# Fitting a nanobody to a zinc ribbon protein

The surface this nanobody covers combines loops bearing cysteine, methionine, proline and tyrosine with a helical stretch of mixed polar and hydrophobic side chains. It belongs to a putative zinc ribbon domain-containing protein from Bacteroidota.

Target sequence: MENKIICQSCGMPLDTEAVKGTEKNGLKSNEYCKYCYEDGTFKNPKMNLEDMENNVKNQMKKLELHEYAIQKAVNILPALKRWKSN

Starting nanobody: QVQLVESGGGSVQAGGSLRLSCAASGRTFEELWMAWFRQAPGKERENVAVILSSESSTYYAESVKGRFTISRDNAKNTVYLQMNSLKPEDTAVYYCAAQHQFDLDPDSEDNKIYWGQGTQVTVSS

Predicted starting complex, target first:
């Protein structure tokens, strides 16, 4: 059922309508969350992969997630659609 | 703008079980990351478990893996911590915490962490 349930920009969950971004025509995105993507464009277009890695790490540290979990979340970022052909 | 109320704490003998609940106010519960922290007397507060906006995205402290389960019920705006095989070392005040699935603007108000008041769990030998 849910085979692609993460944001292809930040790697965070995308399996609820509440977190989905929007395409230019207003339809919900099945690839990007609303914190990264709105109206068919990235909200953070100048951010590079290293910036996103640092952002994910810093936000997960706020909840004091263990280093293993943070590193796992950061490690998937290079393979996400937004970043994989840098 | 998010209020969290914990319940379900109490006293139990070692080997027993307790289920903590944390009711969240607000229309945005589905996007919240929810967590449980605990603080034992004389120790620093520590993360126990986290559940992201997806029910299947869970993380646990090593000391509780296999014994504790975090879960969420979006229809009831509630997160749970099922605590099994309790040990005296689990004695602590347990706090519910929440954060919106983060906004990449570092100054966004949506990046604030919300805390509950805490509920006491006491495990006797």

Numbering runs sequentially along each chain and follows no antibody scheme. Every mutation is in the binder, which meets the target through its three variable loops (CDR1, CDR2 and CDR3) and part of its framework. All structures and outcomes here are computed, and none has been confirmed by experiment.

## S54I, S56N and L104I

How does the starting nanobody respond to S54I and S56N in CDR2, with L104I in CDR3?

The result is a predicted loss. Originally, S54 hydrogen-bonds to target D15, and L104 sits among target C36, N44, M47, M52 and N55. Isoleucine removes the first residue's hydroxyl and shifts the second's branch point. Either could matter, but the new complex cannot be modelled reliably.

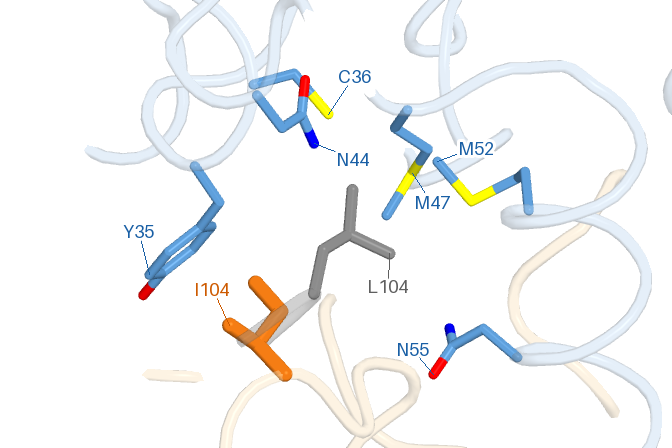
L104I is shown with the old side chain in gray, the new one in orange and target residues, including C36, M47 and M52, in blue. These views use one predicted model apiece and draw its polar contacts as dashes; the text goes by what most predictions agree on, which may be fewer bonds.

## S54A, L104F and I113F

What comes of pairing S54A with two aromatic mutations in CDR3, L104F and I113F?

Together they are predicted to diminish binding. A54 cannot keep the hydrogen bond to target D15, and F104 loses target N44 and M47. F113 lies against target K62 and L63 as isoleucine does, so the other two mutations are the likelier causes.

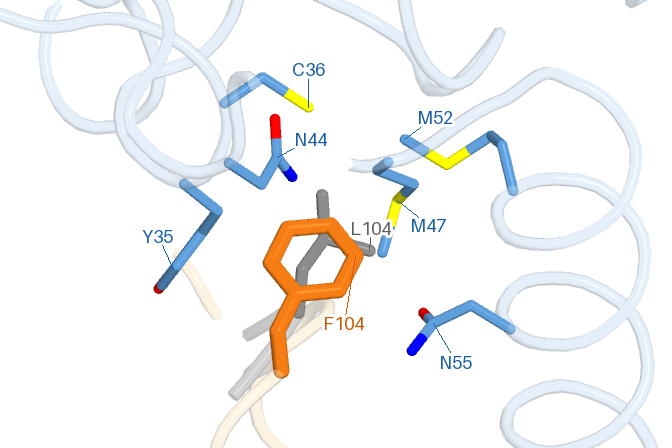
L104F appears beside target Y35, C36, N44, M47, M52 and N55.

## Q101S, F102E and L104Q

How does a more polar CDR3, with Q101S, F102E and L104Q, fare?

Predicted binding falls. The original F102 rests on target C10, M12 and Q59, and Q101 on target M12 and Y35. All three replacements merely graze the surface, and binder E31 loses its salt bridge to target K34. Giving up so much nonpolar contact plausibly explains the drop.

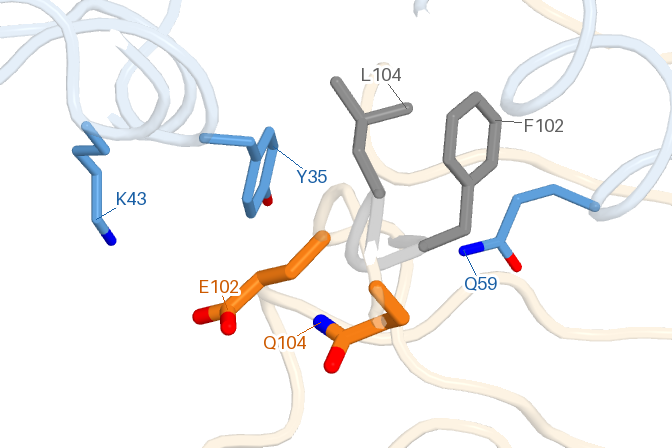
L104Q and F102E are shown near target Y35, K43 and Q59, with the old binder overlaid on the new pose.

## S56R, Y59W and I113E

What happens with S56R and Y59W in CDR2 and I113E in CDR3?

A large predicted loss follows, and the binder's placement becomes uncertain. Beforehand, Y59 lies on target L65 and A69, and I113 on target K62 and L63. A larger ring may fit poorly, or a charge may be costly beside leucine, but this design cannot separate the two.

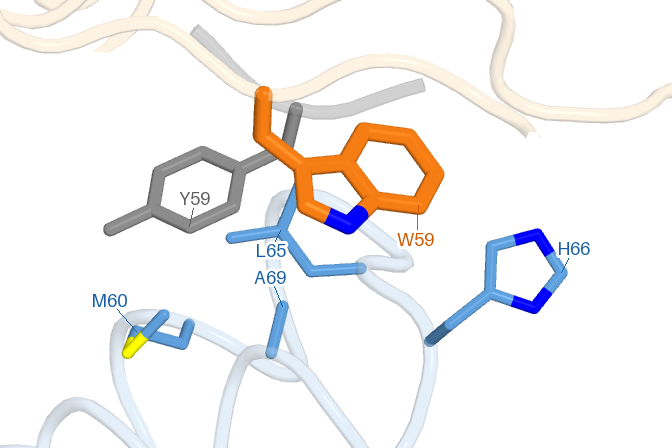
Y59W is drawn with target M60, L65, H66 and A69.

## Q101L, F102I and L104F

What do the hydrophobic CDR3 mutations Q101L, F102I and L104F bring?

They bring a predicted loss. L101 adds target V19, and F104 this time keeps all of leucine's partners. I102, however, retains only target Q59, losing C10 and M12. This suggests that reach and shape matter as well as hydrophobicity.

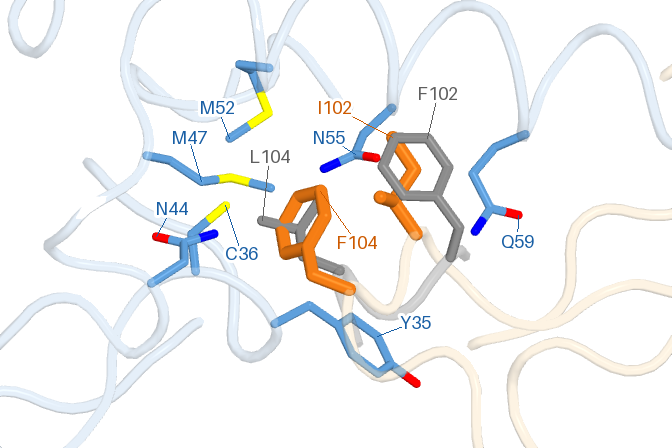
L104F and F102I appear with target residues including C36, M52, N55 and Q59.

## E31Q, S53N and S56R

Where do E31Q in CDR1 and S53N and S56R in CDR2 leave the design?

Predicted binding is essentially unchanged, and the start remains the running best. Q31 replaces the salt bridge to target K34 with a hydrogen bond, keeps one to target Y35 and adds another to the backbone of target A18. N53 settles on target P13, while R56 only brushes target K4. The new contacts may offset the lost charge pair.

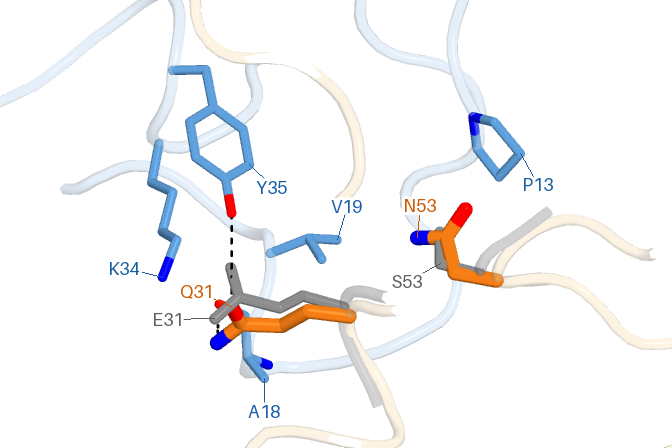
E31Q and S53N are shown with target P13, A18, V19, K34 and Y35.

## V50I, S54L and F102Y

What is the effect of enlarging three side chains through V50I, S54L and F102Y?

The set is predicted to diminish binding sharply. In the running best, V50 touches target L65, S54 bonds to target D15, and F102 covers target C10 and M12. Removing one hydroxyl and adding another near nonpolar atoms could both hurt, though no dependable structure emerges to check this.

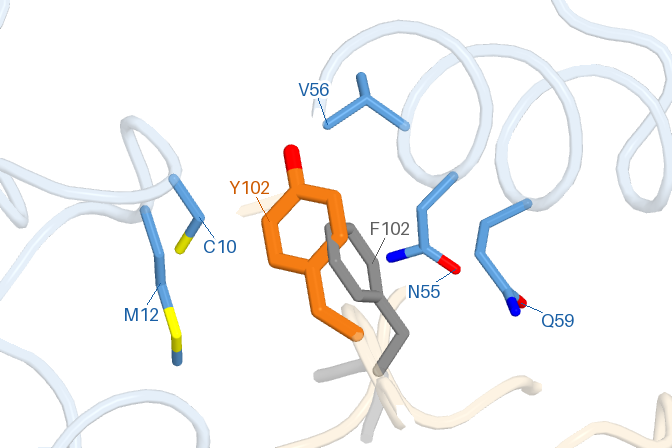
F102Y is seen with target C10, M12, N55, V56 and Q59.

## E31T, D103F and L104M

How does E31T combine with D103F and L104M?

The predicted loss is large. Threonine cannot reproduce E31's salt bridge to target K34, phenylalanine adds bulk where D103 skims target Y35, and methionine is more flexible than the well-packed L104. With the binding mode unresolved, these remain possible reasons only.

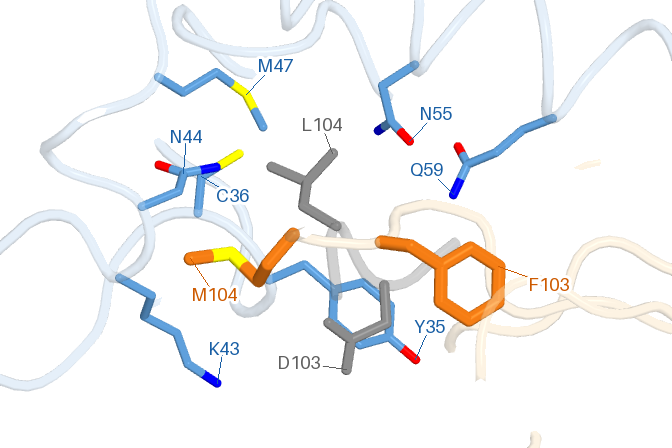
L104M and D103F appear near target residues including Y35, C36, N44 and N55.

## S53K, Y59T and D103E

What follows from S53K and Y59T in CDR2, plus D103E in CDR3?

Predicted binding drops steeply, leaving no trustworthy arrangement to inspect. S53 and D103 make only glancing contacts beforehand, whereas Y59 covers target L65 and A69. Losing that ring is one plausible cause, and placing lysine near nonpolar target P13 and V19 is another.

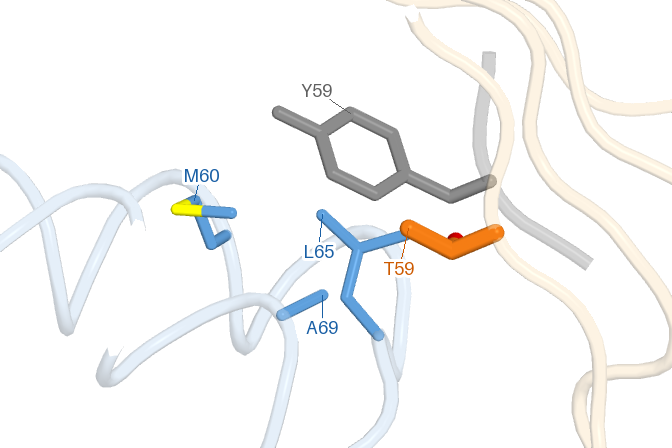
Y59T is shown beside target M60, L65 and A69.

## Q99L, P106G and S108N

How does CDR3 take Q99L, P106G and S108N?

This is a predicted gain, and all three mutations enter the running best. Where Q99 hardly reaches target Q59, K62 and L63, L99 packs against them, as suits a nonpolar side chain beside leucine and the carbon stem of lysine. Binder positions 106 and 108 make no lasting contact before or after, but may alter the loop's shape. The binder also shifts, so that its E30 engages target Y35 while its E31 loses bonds to target K34 and Y35.

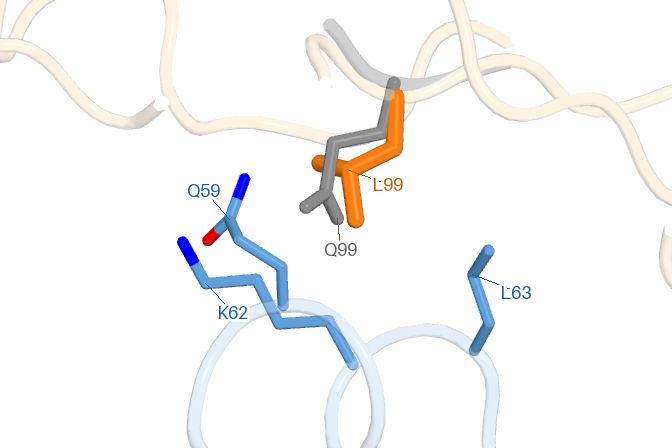
Q99L is drawn with target Q59, K62 and L63, the old binder superimposed on the new pose.

## V50T, Y59S and D103E

What do V50T, Y59S and D103E do to this running best?

They are predicted to diminish binding. T50 keeps target L65 but loses L63, while S59 gives up target A69 and scarcely meets L65. E103 gains a salt bridge to target K62, apparently too little to repay the lost hydrophobic packing.

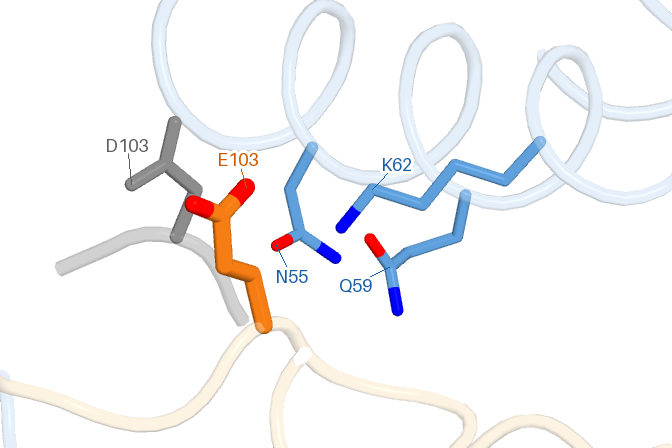
D103E appears with target N55, Q59 and K62.

## E30L, E31Q and Y59T

What if E30L and E31Q neutralize two CDR1 charges, alongside Y59T?

A heavy predicted loss results. E30's salt bridge to target K34 and its contacts with target Y35 disappear, although Q31 still rests on that tyrosine. T59 holds target L65 but not A69. Weakening two parts of the interface at once may explain the size of the effect.

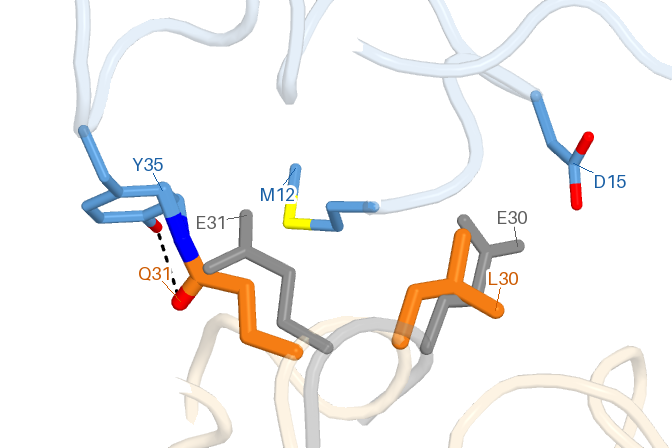
E30L and E31Q are shown with target M12, D15 and Y35, the old binder overlaid on the new pose.

## S56I, Q101I and N111W

How do three polar-to-hydrophobic mutations, S56I, Q101I and N111W, turn out?

Binding is predicted to be much weaker. In the running best, S56 hydrogen-bonds to target D15, and Q101 and N111 make backbone hydrogen bonds to target N55 and K62, respectively. Isoleucine lacks serine's hydroxyl, and the new shapes might disturb the backbone bonds, but the modelled complex is too uncertain to tell.

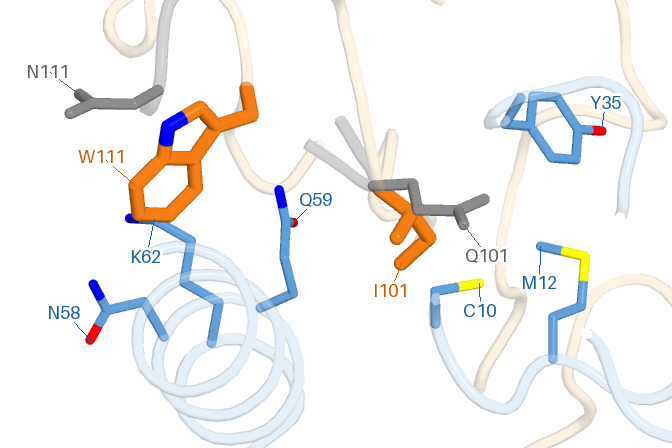
Q101I and N111W appear with target residues including M12, Y35, Q59 and K62.

## S53W, S56R and Q101Y

What happens when S53W, S56R and Q101Y add bulk to CDR2 and CDR3?

The trio is predicted to boost binding and is carried forward. W53 keeps serine's contacts with target M12 and Y35 and extends to P13 and V19. Y101 trades a backbone bond to target N55 for packing on target C10, M12, Y35 and Q59. R56 loses the hydrogen bond to target D15, while binder E31 regains its salt bridge to target K34. Two broad rings covering a largely nonpolar patch are the likely benefit, though neither is tested alone.

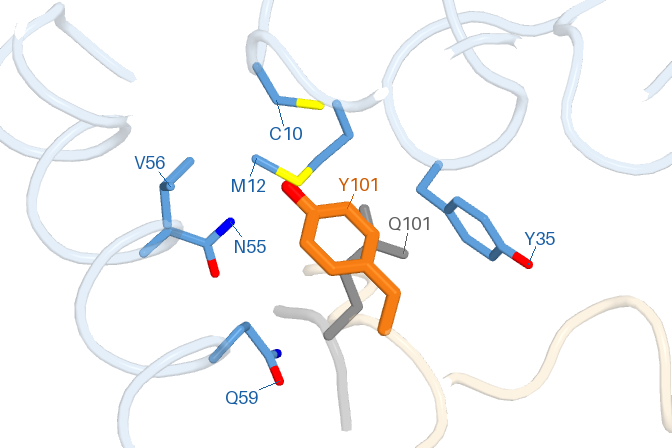
Q101Y is seen with target C10, M12, Y35, N55, V56 and Q59.

## F102V, D103E and I113L

With those rings in place, what do F102V, D103E and I113L change?

They yield a predicted gain and join the running best. V102 exchanges packing on target Q59 for a backbone bond to target N55, and L113 contacts target L63 instead of K62. Whereas D103 rests on target Y35, E103 reaches target C36, N44, M47 and M52, hydrogen-bonding to N44 and forming a salt bridge with target R82. Binder D105 also gains bonds to target N55 and K62.

Glutamate's extra carbon may let it pack in this pocket while reaching a positive charge. Yet D103E also appears in two designs with predicted losses, so any benefit probably depends on the residues around it.

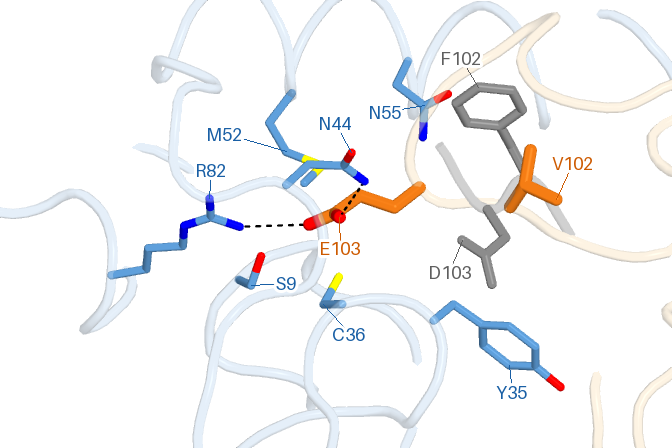
D103E and F102V are drawn with target residues including C36, N44, M52, N55 and R82.

## D105K, E109A and N111G

How does making CDR3 more positive with D105K and E109A, together with N111G, play out?

It produces a large predicted loss. D105 bonds to target N55, N58, Q59 and K62, whereas K105 has no stable partner, perhaps because the target lysine repels it. G111 keeps only the backbone bond to target K62, and binder position 109 has no steady contact either way. Binder V102 and E103 also lose their backbone bonds to target N55, suggesting a wider disturbance of the loop.

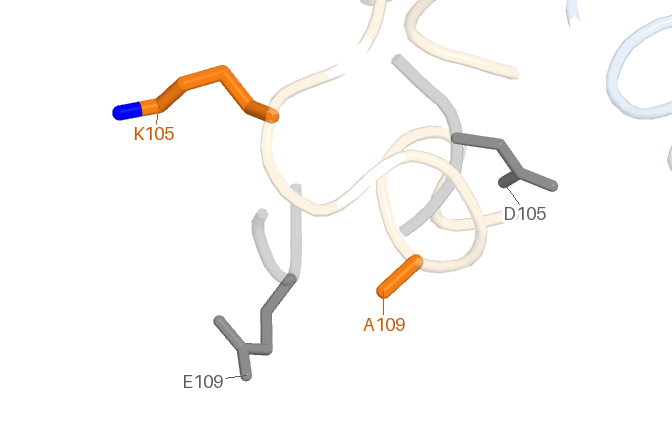
D105K and E109A are shown with the old binder overlaid on the new pose and no target residue near enough to draw.

## H100Y, Y101L and L104V

What results from H100Y, Y101L and L104V in CDR3?

These mutations are predicted to diminish binding greatly. Y100 swaps histidine's packing on target Y35 for a backbone bond to target Q59. L101 meets target N55 and V56, leaving the C10, M12 and Y35 patch that tyrosine covers, and V104 loses target N44. Reduced aromatic cover is a reasonable explanation, although all three mutations may contribute.

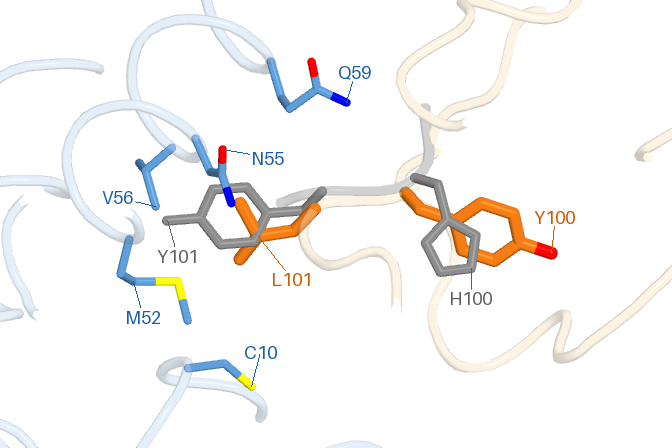
Y101L and H100Y appear with target C10, M52, N55, V56 and Q59, the old binder superimposed on the new pose.

## The final design and what the target favors

The best design overall carries S53W, S56R, Q99L, Q101Y, F102V, D103E, P106G, S108N and I113L. It shows a large predicted gain over the start, with a confidently modelled interface.

Final sequence: QVQLVESGGGSVQAGGSLRLSCAASGRTFEELWMAWFRQAPGKERENVAVILWSERSTYYAESVKGRFTISRDNAKNTVYLQMNSLKPEDTAVYYCAALHYVELDGDNEDNKLYWGQGTQVTVSS

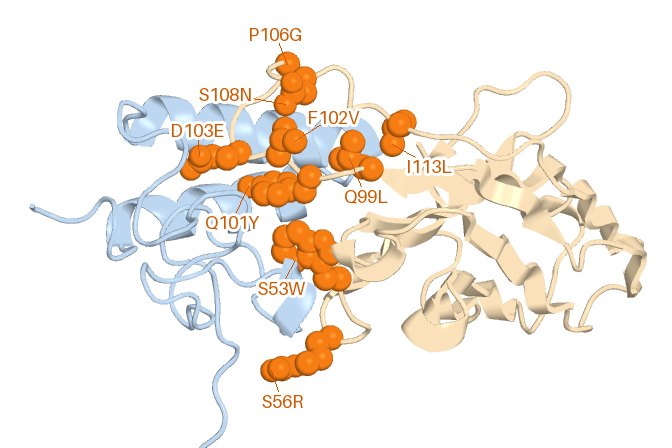
The whole final complex shows the target in pale blue, the binder in pale orange and the side chains that differ from the start as orange spheres.

The predictions favor covering two hydrophobic areas. Aromatic rings at binder positions 53 and 101 suit the patch around target M12 and Y35. The area around target L63 and L65 takes aliphatic side chains at binder positions 50, 99 and 113, along with the rings of binder W33, F37 and Y59.

Around these areas, the predictions favor matched polar groups: a CDR1 glutamate for target K34, a small hydrogen-bonding residue at binder position 54 for target D15, binder E103 for target N44 and R82, and binder D105 and N111 for target Q59 and K62.

Because the mutations come in groups, the warnings are inferences. The predictions argue against replacing binder Y59 or S54, neutralizing both CDR1 glutamates, reversing the charge at binder position 105, or leaving target C10 and M12 without an aromatic partner from CDR3.